# Mutating a nanobody against a Nonomuraea SH3 domain-containing protein

Target, an SH3 domain-containing protein from Nonomuraea: MNTFSNRVLTGAALLAALAGLAAARYRYDFRSPEVVIWSEPRNGATPAGTGSPGDGFDSDRSEEHETFRCDDLFDSSLWHHGTDATTGTVGWVPACYLDDPD

Starting nanobody, numbered sequentially along the chain: QVQLQESGGGVVGPGGSLRLACAFSGRISSLDAMAWFRQTPGEERDFVAAIRARGGFTSYGDFVEGRFTITRDNAKNTVNLQMNFLKPEDTADYYCAARLRGYGGLGPLYWGQGTQVTVSS

Structure prediction before any mutation:
Amino acid sequence: MNTFSNRVLTGAALLAALAGLAAARYRYDFRSPEVVIWSEPRNGATPAGTGSPGDGFDSDRSEEHETFRCDDLFDSSLWHHGTDATTGTVGWVPACYLDDPD
Amino acid sequence: QVQLQESGGGVVGPGGSLRLACAFSGRISSLDAMAWFRQTPGEERDFVAAIRARGGFTSYGDFVEGRFTITRDNAKNTVNLQMNFLKPEDTADYYCAARLRGYGGLGPLYWGQGTQVTVSS
């Protein structure tokens, strides 16, 4: 008779327990006033809100998406999803609008 | 008060390399970005490369095609442009520029005097 245990957890339970789904957050700040926080990482998306220097932006992931032109010097296909640490606004910001905190 | 001093220009054969440098004399805490532009007679200035002071984010003009690399040395208040695989069409005056950050947002570009790069055919 086979005595092997079938204690394999369901995939969802194992993923939750083993994956450590808590994302590492990194605090950026907004480079300039009234940076749009977008609902989707694309040109022409609906704004979710704005962020300004001093707010903080807690990034939980970054992804490559449609290139956004921040100004005459910089564009970016890298977008950060995160939260404005002052206002609680959640959304997407092109990387060229973000500063590392000193 | 802001001064930009370029160096490193010169004459090189096709396929050669040059390294440009630009010294920034202003307050580093006010610096948003440094950049390189180039100009040939009778044409408008072309964007070459830029680097953010905070975080080091970079952008390049399309014609660069991976041949140039912009870097910043905070300890020396300088920005460098490493230019590899140079072509005759890279012959131009190369200008350093700086963008400052103020209480009302981002300021205009301040310009250096330029340094000539000549790639002989």

All structures and binding effects here were computed rather than measured, so experiments might show otherwise.

## Mutant 1: Ala50 to Phe, Arg52 to Phe

Both binder residues sat in CDR2 against target Phe74. Arg52 also lay along target Arg31 and formed a salt bridge with target Asp99. Against the baseline, the best design so far and here the starting nanobody, the predicted advantage went heavily to the baseline.

The mutant could not be placed reliably on the target. Two new rings may have crowded Phe74, and no charge remained at 52 to pair with Asp99.

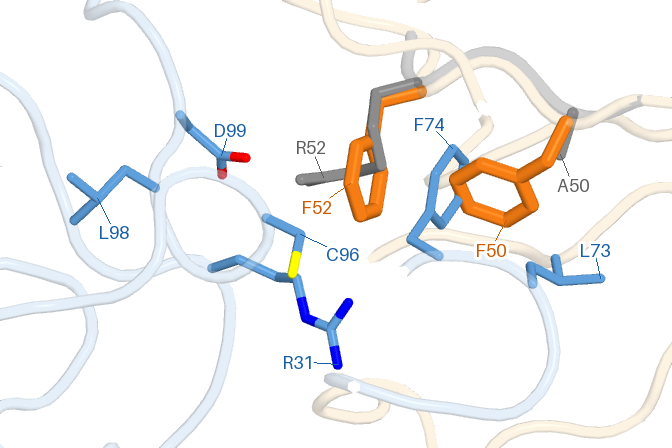
Arg52 to Phe and Ala50 to Phe, overlaid on the baseline pose near target Arg31, Phe74 and Asp99, with old side chains gray, new ones orange and target residues blue. Each close-up shows one of several predicted models, with close polar atoms joined by dashes; the text goes by what most predictions agree on, which may be fewer bonds.

## Mutant 2: Ala50 to Tyr, Arg99 to Leu

Ala50 touched target Phe74. The binder's Arg99, in CDR3, paired with target Asp71 and rested against Leu73, near the like-charged Arg31. Carrying these mutations, the nanobody was predicted to be a far weaker binder than the baseline.

Again no dependable pose emerged. Leucine could not replace the salt bridge, and tyrosine may have been too bulky for an alanine's space.

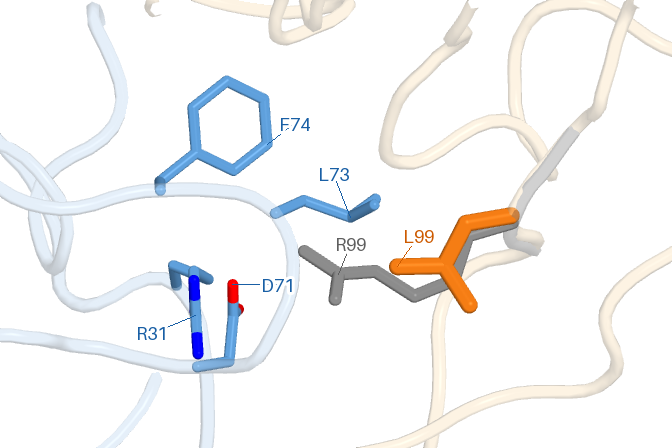
Arg99 to Leu, overlaid on the baseline pose near target Arg31, Asp71, Leu73 and Phe74.

## Mutant 3: Ala35 to Ser, Ser59 to Thr

Ala35, in CDR1, grazed target Leu73. Ser59, in CDR2, touched target Phe74 and hydrogen-bonded to the backbone of Asp75. These mutations yielded a tighter binder in the model, and the mutant became the baseline.

The contacts stayed the same, so they did not explain the gain. Threonine kept the hydroxyl and added a methyl that might fit snugly beside Phe74, but either mutation could have been responsible.

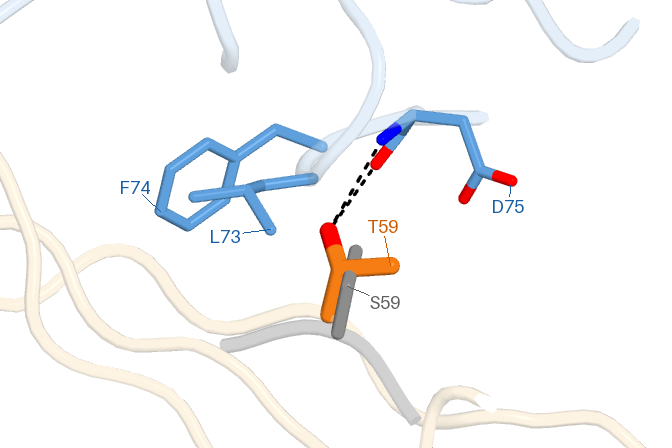
Ser59 to Thr beside target Leu73, Phe74 and Asp75.

## Mutant 4: Arg54 to Ser, Thr59 to Ser

Arg54, in CDR2, leaned on target Asp99, while Thr59 touched Phe74 and bonded to the Asp75 backbone. This mutant was expected to bind about as tightly as the baseline, which stayed in place.

Ser59 kept both interactions, Ser54 only brushed Asp99, and binder Phe57 lost contact with target Ser76. Unless the effects canceled, neither the long arginine nor the threonine methyl was essential in this background.

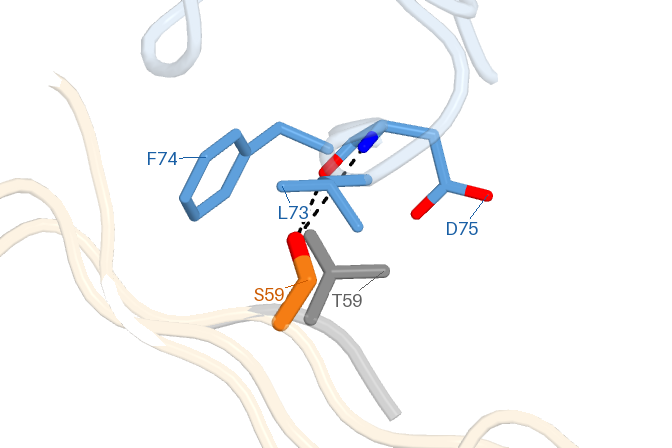
Thr59 to Ser beside target Leu73, Phe74 and Asp75.

## Mutant 5: Thr58 to Tyr, Thr59 to Val

Thr58, in CDR2, skimmed target Phe74, and Thr59 held the hydrogen bond to the Asp75 backbone. In this mutant, the predicted interaction was greatly weakened.

The binder shifted, with Tyr58 grazing target Arg7 and Val8. Val59 still touched Phe74, but valine has threonine's shape without its hydroxyl, so the hydrogen bond disappeared. That loss plausibly contributed, despite new salt bridges to target Arg31 and Asp72.

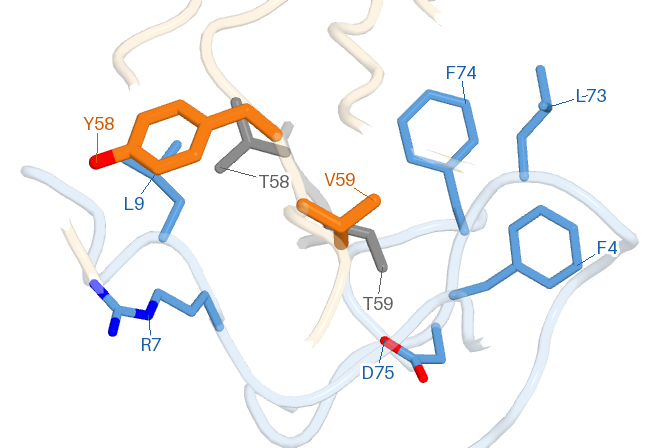
Thr59 to Val and Thr58 to Tyr, with target Arg7, Leu73, Phe74 and Asp75.

## Mutant 6: Phe57 to Met, Thr59 to Ile

Phe57, in CDR2, spanned target Phe74, Asp75, Ser76 and the helical Ala95 and Cys96, beside Thr59 and its backbone hydrogen bond. On computed binding, the baseline came out far ahead.

Met57 no longer reached Asp75 or Ser76, Ile59 lost the hydrogen bond, and the binder's framework Phe37 came away from target Leu73. This patch seemed to want a broad ring and a hydroxyl more than general hydrophobicity.

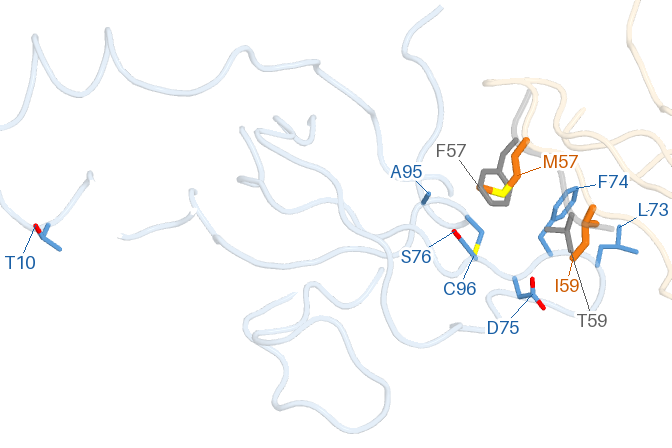
Phe57 to Met and Thr59 to Ile among target Phe74, Asp75, Ser76, Ala95 and Cys96.

## Mutant 7: Arg52 to Lys, Arg54 to Tyr

Both arginines touched target Asp99, Arg52 through a salt bridge while also lying against Arg31 and Phe74. With these mutations, the nanobody was probably a much weaker binder, according to the model.

Its placement was uncertain. Lysine kept the charge but lacked arginine's flat guanidinium group, which stacks well, and tyrosine removed a positive charge beside an acidic stretch. Either could have mattered.

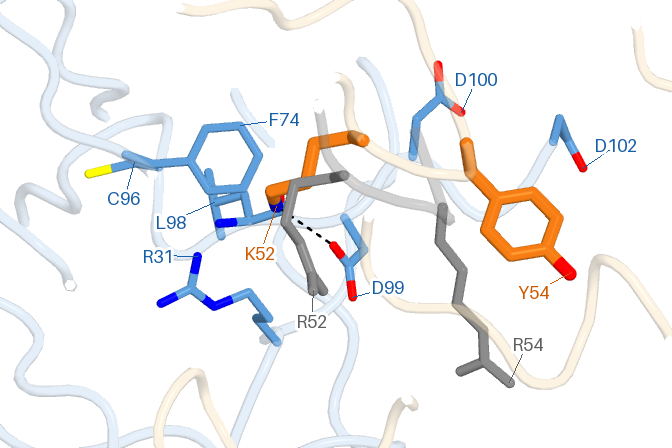
Arg52 to Lys and Arg54 to Tyr near target Arg31, Phe74, Asp99, Asp100 and Asp102.

## Mutant 8: Gly55 to Arg, Arg99 to Glu

Gly55, in CDR2, lay at the edge of target Asp100, and binder Arg99 paired with target Asp71. The mutations yielded a far looser binder in the prediction.

No convincing complex was found. Glutamate would put a negative charge near Asp71, likely turning attraction into repulsion, though replacing the glycine may also have hurt.

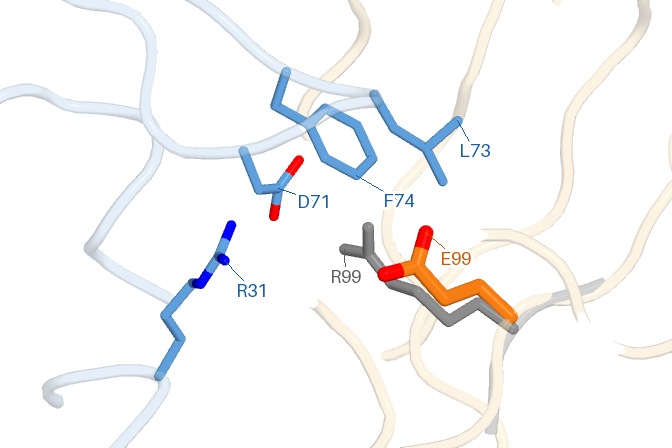
Arg99 to Glu, overlaid on the baseline pose near target Arg31, Asp71, Leu73 and Phe74.

## Mutant 9: Arg52 to Trp, Thr58 to Phe

Arg52 contacted target Arg31, Phe74 and Asp99, while Thr58 only brushed Phe74. This mutant was expected to bind much less tightly than the baseline.

Trp52 touched target Arg31, Phe74, Cys96 and Leu98 but could not form the Asp99 salt bridge, and Phe58 remained marginal. The pose moved and Thr59 lost its bond to Asp75. Added bulk apparently did not make up for those polar interactions.

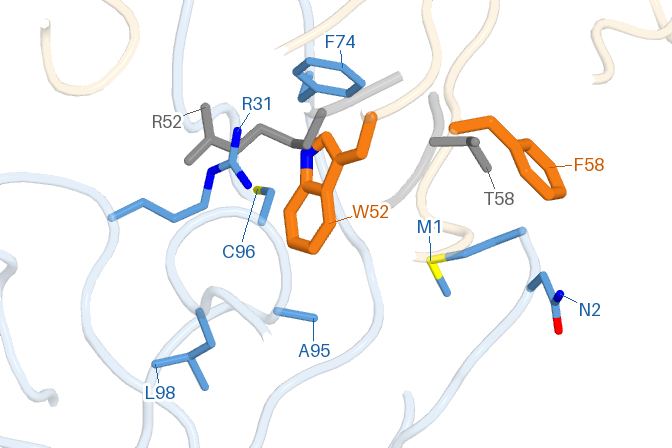
Arg52 to Trp and Thr58 to Phe, with target Arg31, Phe74, Cys96 and Leu98.

## Mutant 10: Ser35 to Thr, Gly104 to Val

Ser35 grazed target Leu73, and Gly104, in CDR3, grazed target Arg31 and Ser32. The modelled interaction was sharply weakened in this mutant.

Thr35 pressed against Leu73 and Val104 against target Pro33, but the binder shifted. Although new salt bridges formed, Phe37 lost Leu73 and Thr59 lost its hydrogen bond. The branched side chains may have pushed the binder out of its seat.

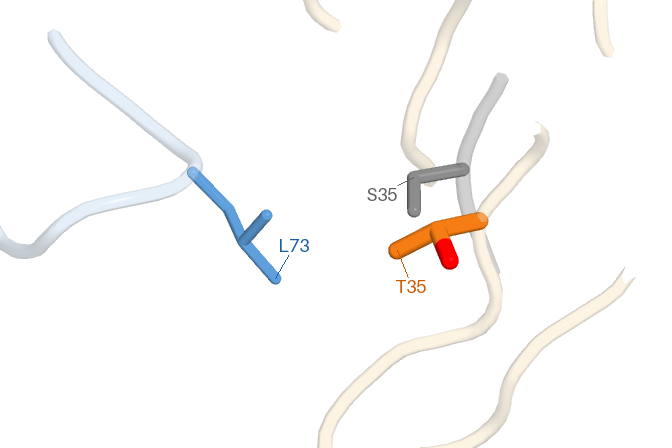
Ser35 to Thr beside target Leu73.

## Mutant 11: Ile51 to Val, Gly56 to Glu

In CDR2, Ile51 had only a glancing contact with target Phe74, and Gly56 had no consistent partner. Predicted binding favored the baseline by a wide margin.

The contacts did not explain this. Both positions stayed peripheral, while binder Arg54 gained a backbone bond to target Asp100 and Arg99 a salt bridge to target Asp72. Perhaps the loop needed glycine's flexibility, or glutamate suited this acidic surface poorly.

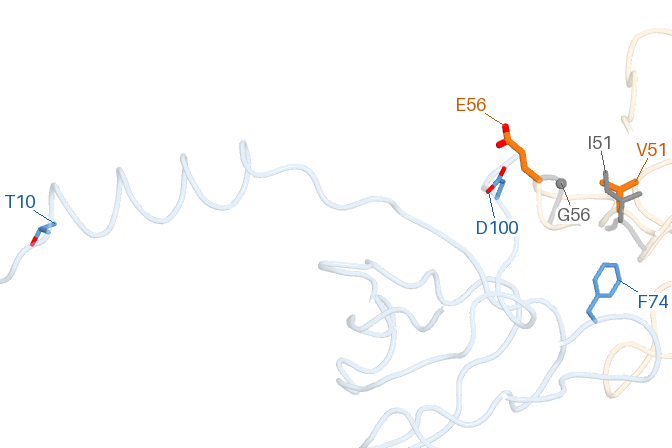
Ile51 to Val and Gly56 to Glu, with target Thr10, Phe74 and Asp100.

## Mutant 12: Gly55 to Asn, Thr59 to Arg

Gly55 brushed target Asp100, and Thr59 touched Phe74 and bonded to the Asp75 backbone. Carrying both mutations, the nanobody was a much weaker binder by prediction.

Arg59 formed a salt bridge with Asp75 and hydrogen bonds to the backbones of target Asp72 and Leu73. However, it lost the original backbone bond and approached the positive target Arg69, while Phe57 left target Ala95. Asn55 made only light contacts. Those changes, or losing the glycine, may have outweighed the new bonds.

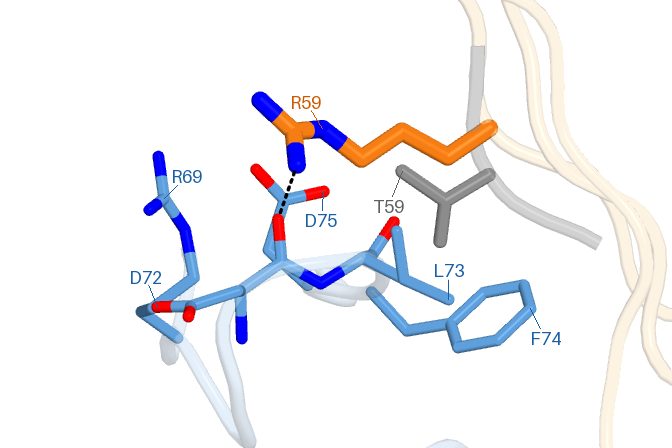
Thr59 to Arg among target Arg69, Asp72, Leu73, Phe74 and Asp75.

## Mutant 13: Arg52 to Ala, Gly105 to Ala

Arg52 lay against target Arg31 and Phe74 and paired with Asp99. Gly105, in CDR3, skimmed target Arg31 and Asp71. These mutations yielded a much looser modelled binder.

Ala52 kept just a trace of the Phe74 contact. Ala105 touched Asp71, and binder Asp32 paired with Arg31 but also neared the like-charged Asp71. Losing arginine's packing and salt bridge was the likelier cause.

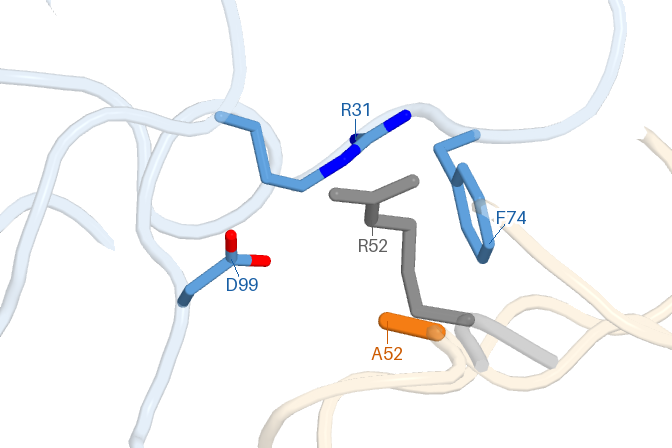
Arg52 to Ala, with target Arg31, Phe74 and Asp99.

## Mutant 14: Gly55 to Arg, Gly104 to Trp

These glycines lay lightly against the target, Gly55 at Asp100 and Gly104 at Arg31 and Ser32. The mutant was expected to bind far less tightly than the baseline.

Arg55 reached target Tyr28 and bonded to the backbones of Ala95 and Leu98, while Trp104 merely grazed target Pro33. Binder Asp32 came near target Asp99, an unfavorable pairing. Glycine permits backbone angles that other residues resist, so loop strain was a possible cause.

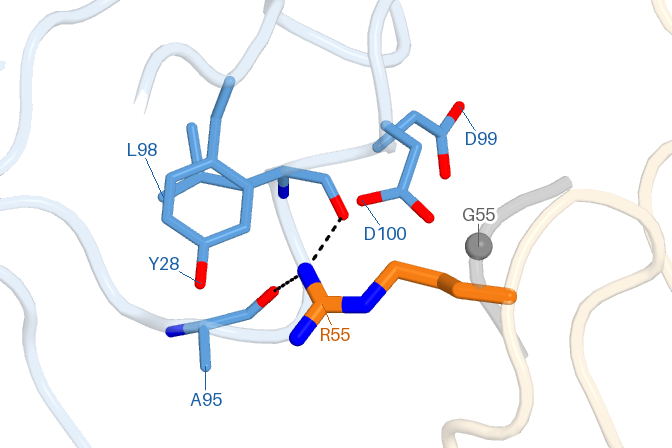
Gly55 to Arg among target Tyr28, Ala95, Leu98, Asp99 and Asp100.

## Mutant 15: Ala33 to Asp, Arg99 to His

Ala33, in CDR1, sat against target Phe74, and binder Arg99 contacted target Asp71 and Leu73. The predicted interaction was severely weakened in this mutant.

The model could not settle on a pose. Burying aspartate against an aromatic ring is usually costly, and histidine, shorter and mostly neutral, was probably a poor substitute in the salt bridge.

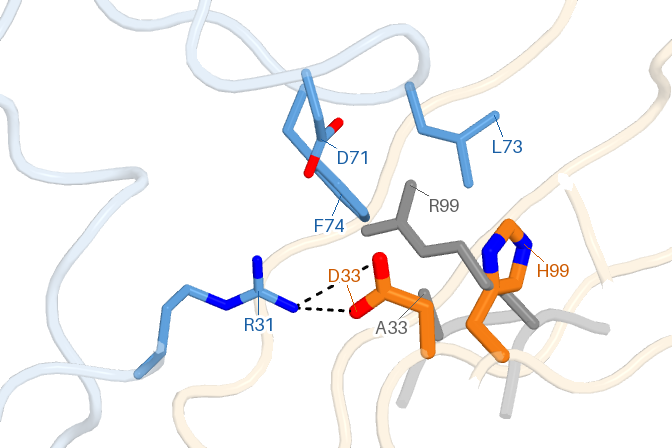
Ala33 to Asp and Arg99 to His near target Arg31, Asp71, Leu73 and Phe74.

## Mutant 16: Arg52 to Lys, Gly105 to Asp

Arg52 touched target Arg31 and Phe74 and paired with Asp99, while Gly105 grazed Arg31 and Asp71. In predicted binding, the baseline held a large advantage.

Lys52 kept Phe74 and the salt bridge and bonded to the backbones of target Cys96 and Leu98, but stopped resting against Arg31. Asp105 paired with Arg31 at the price of sitting near Asp71, and binder Asp32 approached target Asp99. Repulsion may have dominated, though lysine remained a suspect.

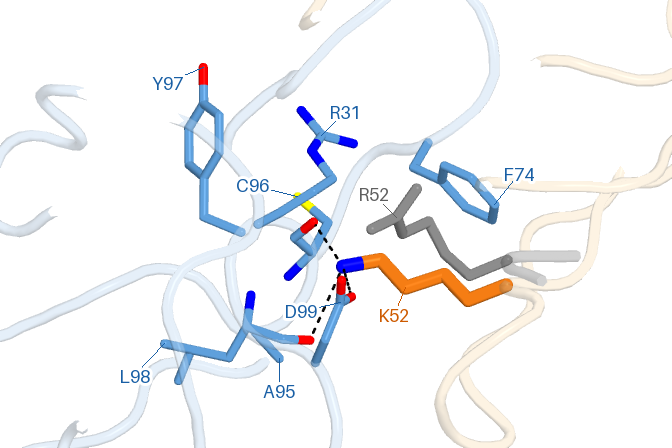
Arg52 to Lys among target Arg31, Phe74, Cys96, Leu98 and Asp99.

## Mutant 17: Ala33 to Ser, Gly105 to Ser

Ala33 rested against target Phe74, and Gly105 skimmed target Arg31 and Asp71. With these mutations, the nanobody was predicted to be a stronger binder, and it became the baseline.

The serines kept those contacts, but the binder's arginines rearranged. Arg99 left target Asp71 and Leu73, moved clear of Arg31 and paired with Asp72, while Arg101 in CDR3 paired with target Asp102. This may have improved the charge matching, although the Asp72 bridge had also appeared in mutants that fared poorly. Neither serine could be credited alone.

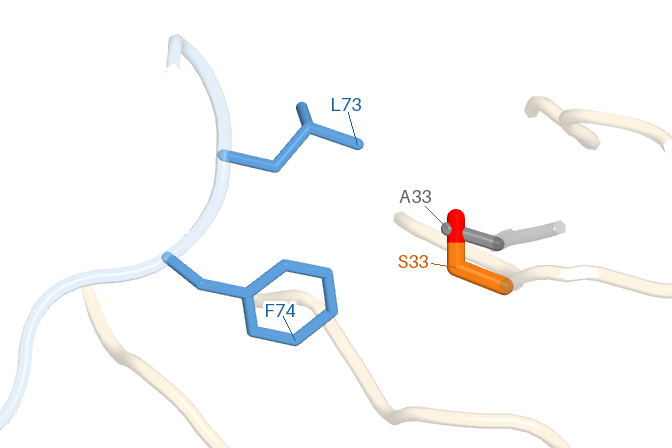
Ala33 to Ser beside target Leu73 and Phe74.

## Mutant 18: Arg54 to Ser, Ser105 to Gly

In the new baseline, Arg54 touched target Asp99, bonded to the Asp100 backbone and paired with Asp102. Ser105 brushed target Arg31 and Asp71. The mutations yielded a far looser binder in the model.

Ser54 kept Asp99 and Asp100, but the Asp102 salt bridges from both 54 and Arg101 vanished. Gly105 had no stable contact, and Arg99 returned to its earlier place near Arg31. Ser54 had been tolerated in mutant 4, so either Arg54 mattered more once it reached Asp102, or Ser105 supported the new arrangement.

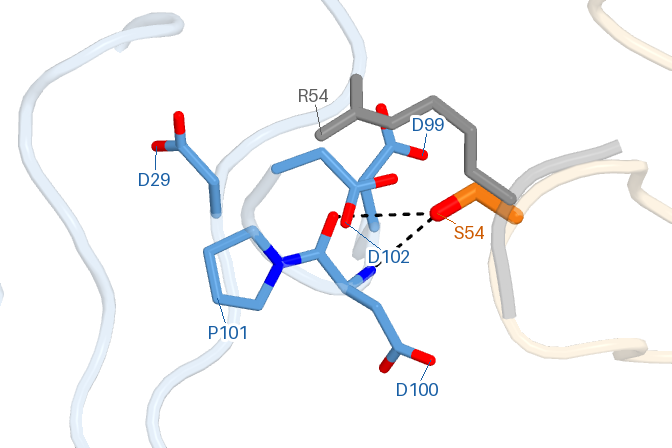
Arg54 to Ser beside target Asp99, Asp100, Pro101 and Asp102.

## Mutant 19: Gly55 to Ala, Arg99 to Gly

Gly55 grazed target Asp100, and binder Arg99 paired with target Asp72. This mutant was expected to bind much less tightly than the baseline.

Gly99 made no lasting contact, and Ala55 brushed target Leu98. The binder moved, bringing Ser105 onto target Phe74, while Phe37 lost Leu73 and both Phe57 and Thr59 lost Asp75. Arg99 may have helped hold the pose, though Ala55 could share the blame.

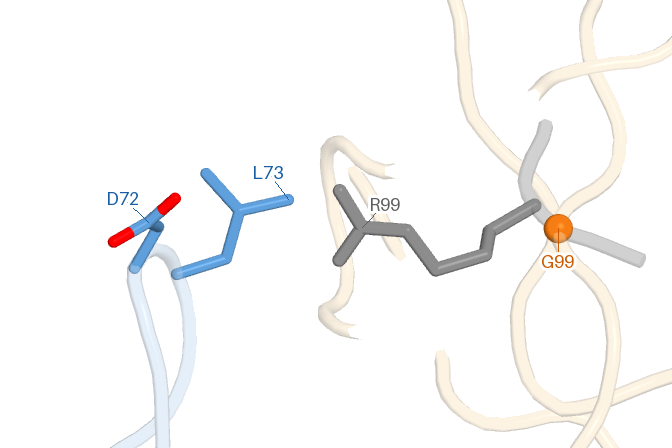
Arg99 to Gly near target Asp72 and Leu73.

## The best design and what the target wants

Mutant 17 was the best overall, with a confidently modelled interface and better predicted binding than the start. It carried Ala33 to Ser, Ala35 to Ser, Ser59 to Thr and Gly105 to Ser.

Final sequence: QVQLQESGGGVVGPGGSLRLACAFSGRISSLDSMSWFRQTPGEERDFVAAIRARGGFTTYGDFVEGRFTITRDNAKNTVNLQMNFLKPEDTADYYCAARLRGYGSLGPLYWGQGTQVTVSS

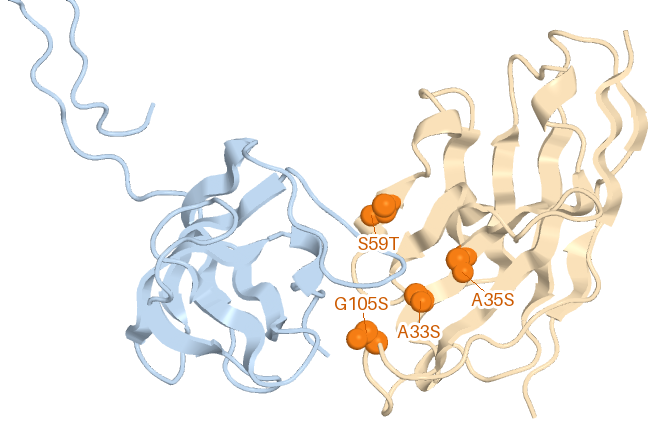
The whole final complex, with the target pale blue, the binder pale orange and the side chains that differ from the start as orange spheres.

The predictions favored a close fit around the target's hydrophobic Leu73 and Phe74. The binder's framework Phe37 and Phe47 covered Leu73, while Phe74 was met by small residues at 33 and 50, a broad ring at 57, and threonine or serine at 59, whose hydroxyl could bond to the Asp75 backbone.

Around that core, they favored arginines facing the target's aspartates: Arg52 for Asp99, Arg99 for Asp72 or Asp71, and Arg54 and Arg101 for Asp102. Every mutant that replaced Arg52 or Arg99 fared far worse, even with lysine at 52.

They also favored keeping glycine at binder positions 55, 56 and 104 and serine at 35 and 105, and avoiding rings at 50 and 58, purely hydrophobic residues at 59, and new acidic side chains. Because the mutations came in pairs, each preference was an inference. Extra contacts alone were a poor guide, and the predicted gains came from small substitutions that preserved the fit around Phe74.